The target is a bacterial DUF302 domain-containing protein.

Target sequence: MRMEHDRYVLRQRTSDDPGTADARIRDALAAEGFGVLTEIDVTATLKTKLDVEVPPYTILGACKPAYAHEAIGIDPAIGGLLPCNVVVRAHPDGGSEFIAIDPGAMMGLTGVAELDEVAAAVRGELSRALEAAASQ

Starting binder sequence: SSDSEEEEEQNRQNAAIVLRFFMKIQEEEGMSEEAQQVIRDIYEDVKNGGPMIDILRRFYNFYQREELSDQLEGLYIQILPFFIRALNQ

Every complex described here is a computer model, and every binding outcome is a prediction drawn from those models.

## Design 1: position 25

What does p.Ile25Val do in helix 1, where the binder's isoleucine rests against target Tyr8 and Leu109?

The design is a better predicted binder and becomes the running best. Valine only grazes Leu109, while binder Gln71 now meets Tyr8. The smaller side chain may let neighbouring residues settle against the target.

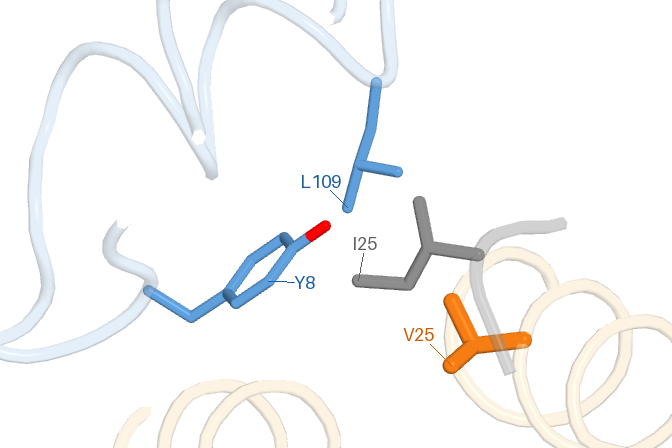
The p.Ile25Val site, with the old side chain in gray, the new one in orange, and target Tyr8 and Leu109 in blue. The close-ups each come from a single predicted structure, whose polar contacts are dashed; the text goes by what most predictions agree on, which may be fewer bonds.

## Design 2: position 70

In helix 4, binder Asp70 touches target Val9 and forms a salt bridge with Arg11. What follows from p.Asp70Glu?

The predicted effect is negative. The binder shifts, and glutamate finds no lasting partner. Although the charge is unchanged, the longer side chain may be poorly placed for Arg11.

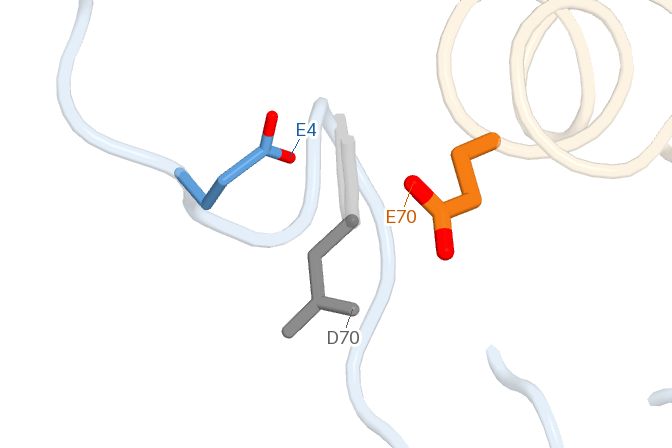
The p.Asp70Glu change near target Glu4, with the old binder overlaid on the new pose.

## Design 3: position 77

How does p.Ile77Leu fare, given that binder Ile77 contacts target Val87 and Ile99 and hydrogen-bonds to Asn85 through its backbone?

It is a much poorer predicted binder. The pose moves, leaving leucine against target Tyr57 and Arg89, with a backbone hydrogen bond to Tyr57. Both side chains are equally large, so isoleucine's branching pattern probably matters here.

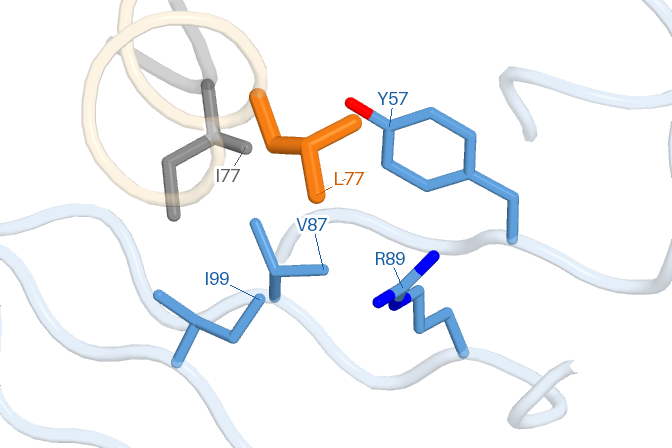
The p.Ile77Leu change with target Tyr57, Val87, Arg89 and Ile99, the old binder overlaid on the new pose.

## Design 4: position 82

Binder Phe82 lies against a target loop at Gly80. What comes of p.Phe82Trp?

The predicted effect is neutral, and the running best stays. Tryptophan keeps the contact and adds a hydrogen bond to the Gly80 backbone, which may be too exposed to add much.

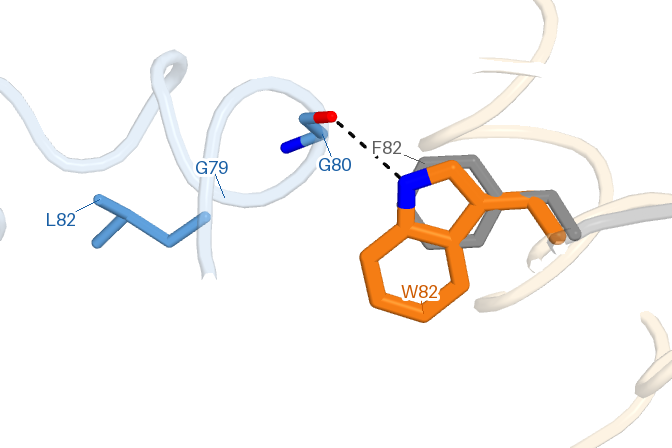
The p.Phe82Trp change beside target Gly79, Gly80 and Leu82.

## Design 5: positions 56 and 84

What happens with p.Leu56Tyr/p.Ile84Tyr? Binder Leu56, in helix 3, touches target Leu46 and Leu50, while Ile84 touches target Ile40 and Thr45.

The predicted effect is strongly negative. Both tyrosines keep those partners, and Tyr84 adds target Val42 and Leu46. However, binder Leu80 leaves Val42 and Ile77 loses its backbone hydrogen bond. One or both rings may crowd the interface.

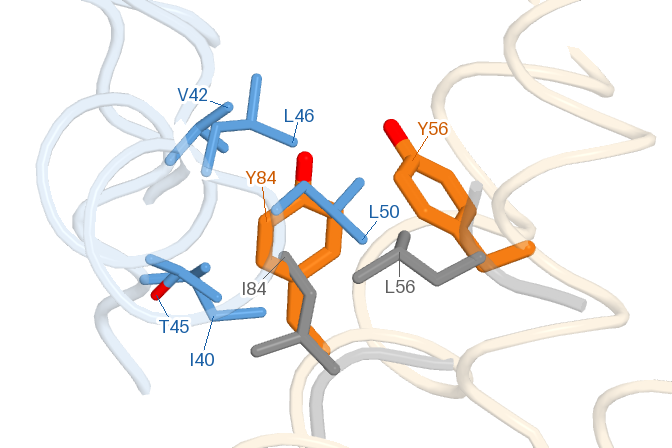
The p.Leu56Tyr/p.Ile84Tyr changes with target Ile40, Val42, Thr45, Leu46 and Leu50.

## Design 6: positions 17 and 18

Binder Ile17 just brushes target Ala77, and Val18 just brushes target Gly80 and Leu81. Where does p.Ile17Val/p.Val18Gln lead?

It gives a poorer predicted binder. Val17 reaches Gly80, while Gln18 hydrogen-bonds to the Gly80 backbone and touches Leu81. These gains do not explain the result, though partly burying a polar amide could carry a cost.

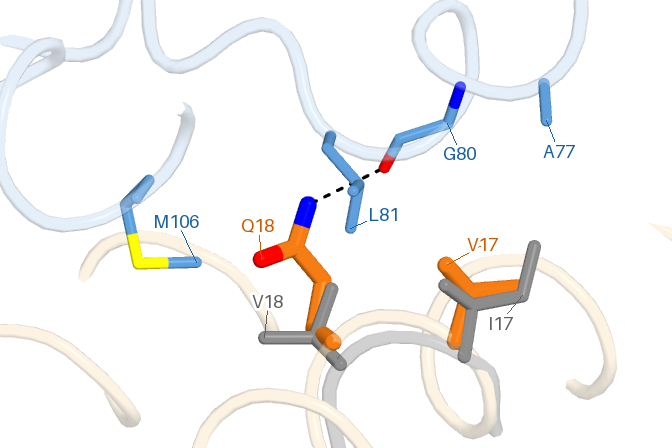
The p.Ile17Val/p.Val18Gln changes with target Ala77, Gly80, Leu81 and Met106.

## Design 7: positions 78 and 80

Binder Gln78 touches target Met106 and hydrogen-bonds to Asn85 and the backbones of Leu81 and Pro83. Binder Leu80 meets target Val42 and Ile59. What is the effect of p.Gln78Met/p.Leu80Val?

The predicted effect is negative. Methionine contacts target Ile101 and Met106 but makes none of the hydrogen bonds, and the shorter valine has no consistent contact. Either loss could be responsible.

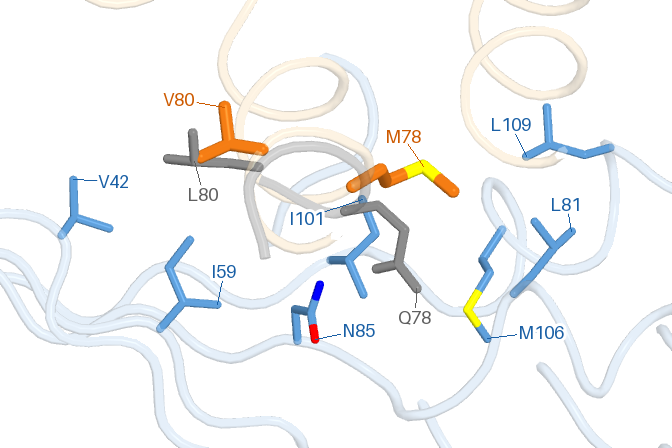
The p.Gln78Met/p.Leu80Val changes with target Val42, Ile59, Leu81, Asn85, Ile101, Met106 and Leu109.

## Design 8: positions 6 and 81

How does p.Glu6Ala/p.Pro81Ala turn out, when binder Glu6 has no regular target partner and Pro81 sits against target Ile59?

This is a better predicted binder, and both changes enter the running best. Ala6 stays clear of the target, Ala81 keeps Ile59, and binder Asn14 and Ile17 now reach target Leu81. Replacing proline restores a backbone amide hydrogen and may regularize helix 4, but neither change is tested alone.

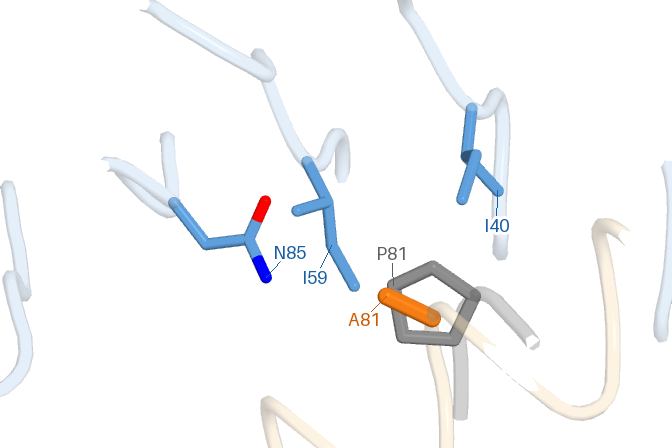
The p.Pro81Ala change with target Ile40, Ile59 and Asn85.

## Design 9: position 71

Binder Gln71 leans on target Tyr8. Does p.Gln71Leu make a difference?

Predicted binding is about the same, so glutamine stays. Leucine also meets Tyr8, suggesting that the ring accepts either a polar or a hydrophobic neighbour.

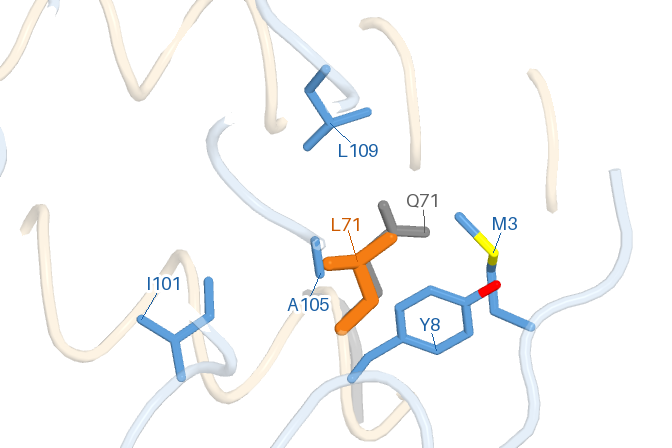
The p.Gln71Leu change with target Met3, Tyr8, Ile101, Ala105 and Leu109.

## Design 10: position 46

What about p.Val46Thr, in the binder's helix 2, where valine makes no sustained contact with the target?

The predicted effect is negligible, and the change is not kept. Threonine is similar in shape and also lies away from the target, which probably explains the indifference.

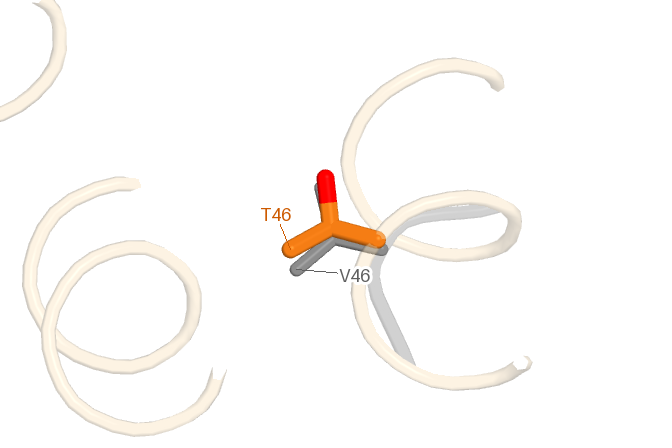
The p.Val46Thr change, with no target residue near enough to draw.

## Design 11: position 80

In the running best, binder Leu80 contacts target Val42. What does p.Leu80Gly bring?

The result is a far poorer predicted binder. Glycine, like valine earlier, fails to hold that contact, so leucine's reach seems important. Glycine may also loosen the helix.

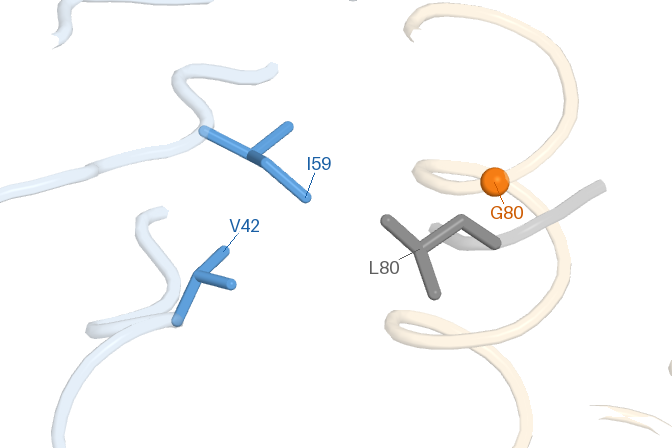
The p.Leu80Gly change with target Val42 and Ile59.

## Design 12: positions 53 and 71

How does the design respond to p.Ile53Val/p.Gln71Arg, where binder Ile53 touches target Lys49 and Gln71 touches target Tyr8?

The predicted effect is neutral, leaving the running best in place. Valine only skims Lys49 and Leu50 on the target, while arginine maintains the Tyr8 contact. Both positions appear to allow some latitude.

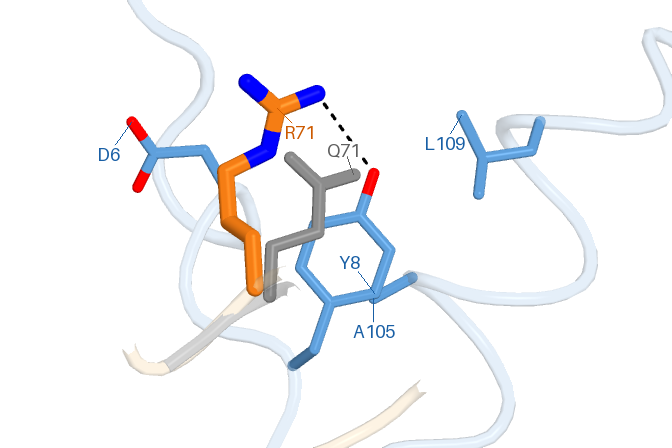
The p.Gln71Arg change with target Asp6, Tyr8, Ala105 and Leu109.

## Design 13: positions 56 and 70

Binder Leu56 now contacts target Leu50. Asp70 forms a salt bridge with target Arg11, touches Val9 and sits against the similarly charged Asp6. What results from p.Leu56Trp/p.Asp70Trp?

The predicted effect is sharply negative. Trp56 spreads across target Thr45, Leu46, Lys49 and Leu50. Trp70 keeps aspartate's neighbours but cannot form the salt bridge, and binder Leu80 loses Val42. Excess bulk, the lost charge or both may be at fault.

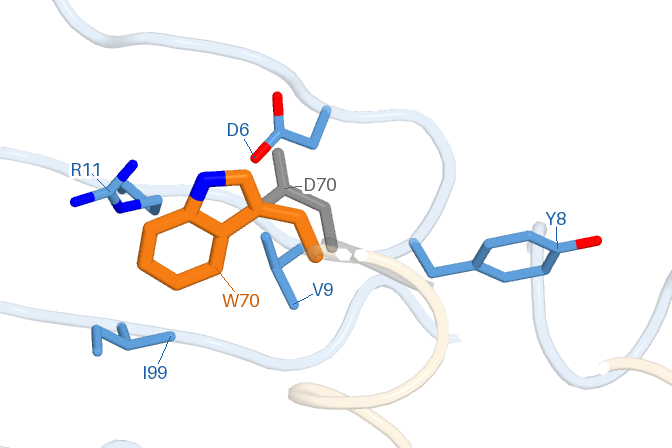
The p.Asp70Trp change with target Asp6, Tyr8, Val9, Arg11 and Ile99.

## Design 14: positions 40 and 70

How does p.Arg40Lys/p.Asp70Glu compare? Binder Arg40 has no settled target contact, while Asp70 lies by target Asp6, Val9 and Arg11.

It is neither a better nor a poorer predicted binder, and is set aside. Lys40 remains off the interface. Glu70 keeps Val9 and pairs with target Arg7, which may make up for losing Arg11. Glutamate's effect thus seems to depend on the rest of the binder.

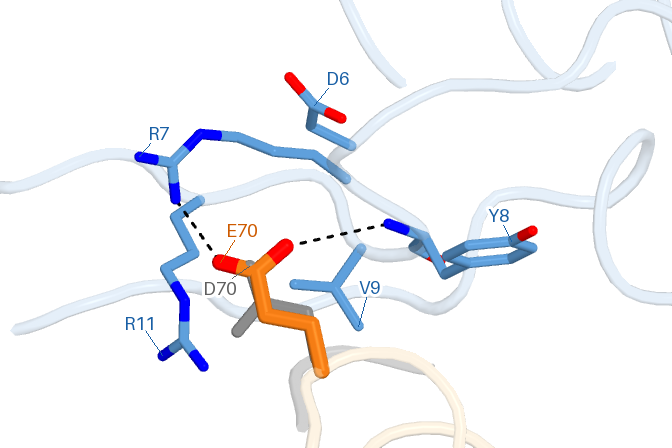
The p.Asp70Glu change with target Asp6, Arg7, Tyr8, Val9 and Arg11.

## Design 15: positions 82 and 85

Binder Phe82 rests on target Leu81, and binder Arg85 touches target Ile40 while hydrogen-bonding to Thr38 and Asn85. What does p.Phe82His/p.Arg85Leu do?

Predicted binding hardly moves, and neither change is retained. Histidine hydrogen-bonds to the backbone of target Gly80, and leucine lies against Thr38 and Ile40. The pair may trade polar and nonpolar contacts about evenly.

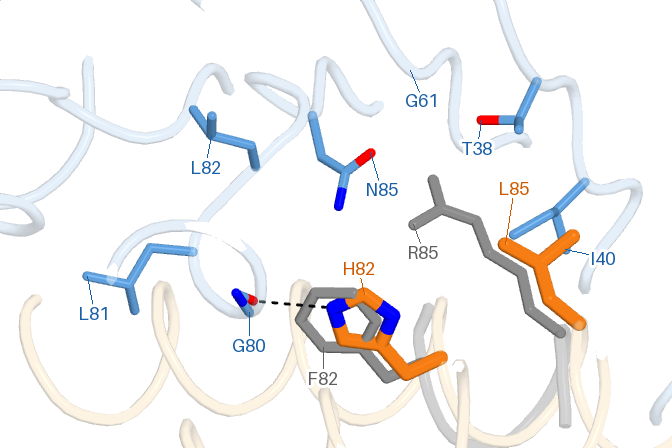
The p.Phe82His/p.Arg85Leu changes with target Thr38, Ile40, Gly61, Gly80, Leu81, Leu82 and Asn85.

## Design 16: position 74

Binder Gly74 makes only glancing contact with target Val9 and Ile101. What is the outcome of p.Gly74Leu?

The design is a poorer predicted binder. Leucine reaches target Tyr8, Ile101 and Met106, but binder Val25 loses Leu109. Having no side chain here probably lets helix 4 lie close to the target.

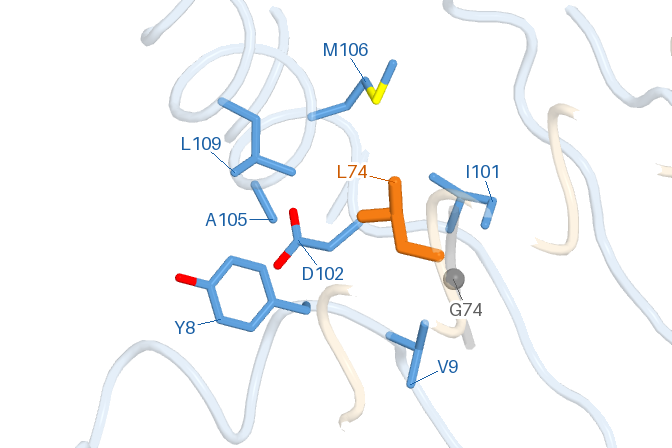
The p.Gly74Leu change with target Tyr8, Val9, Ile101, Asp102, Ala105, Met106 and Leu109.

## Design 17: positions 70 and 71

What happens under p.Asp70Glu/p.Gln71Leu, with binder Asp70 contacting target Asp6, Val9 and Arg11, and Gln71 contacting Tyr8?

The predicted effect is neutral, so the running best stands. Glu70 touches Tyr8 and Val9 without a salt bridge, and Leu71 touches Tyr8 and target Leu109. Added packing and relief from Asp6 may offset the missing bridge.

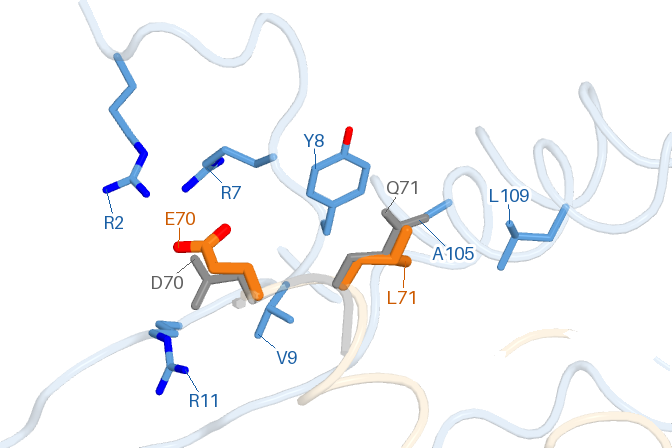
The p.Asp70Glu/p.Gln71Leu changes with target Arg2, Arg7, Tyr8, Val9, Arg11, Ala105 and Leu109.

## What does this target want from a binder?

The best overall is design 8, carrying p.Glu6Ala/p.Ile25Val/p.Pro81Ala. It is a far better predicted binder than the starting design, with a confidently modelled interface.

Final binder sequence: SSDSEAEEEQNRQNAAIVLRFFMKVQEEEGMSEEAQQVIRDIYEDVKNGGPMIDILRRFYNFYQREELSDQLEGLYIQILAFFIRALNQ

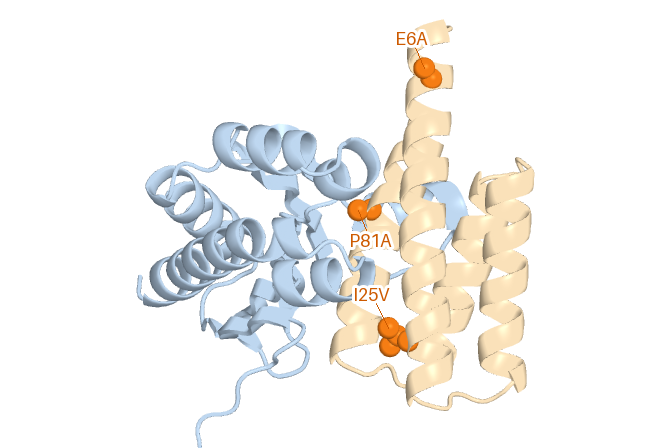
The final complex, with the target in pale blue, the binder in pale orange and side chains that differ from the start as orange spheres.

The predictions favor a closely fitted helix 4, with aliphatic side chains on the target's hydrophobic surface: Ile77 on Val87, Leu80 on Val42, Ala81 on Ile59, and Ile84 on Ile40 and Thr45. They also favor the tiny Gly74 and, less certainly, a polar Gln78 that hydrogen-bonds to target Asn85. Binder Asp70 and Glu73 pair with target Arg11, although some designs tolerate glutamate at 70.

On the flanks, binder Phe21 and the compact Val25 meet target Leu109, while Leu56 and Tyr60 cover target Leu50 and Leu46. Binder positions 71 and 82 accept varied side chains.

The models argue against leucine at binder positions 74 or 77 and against shortening Leu80. Large aromatics at 56, paired with another at 70 or 84, also fare badly. Extra contacts alone do not make a better predicted binder when they come at the expense of the existing fit.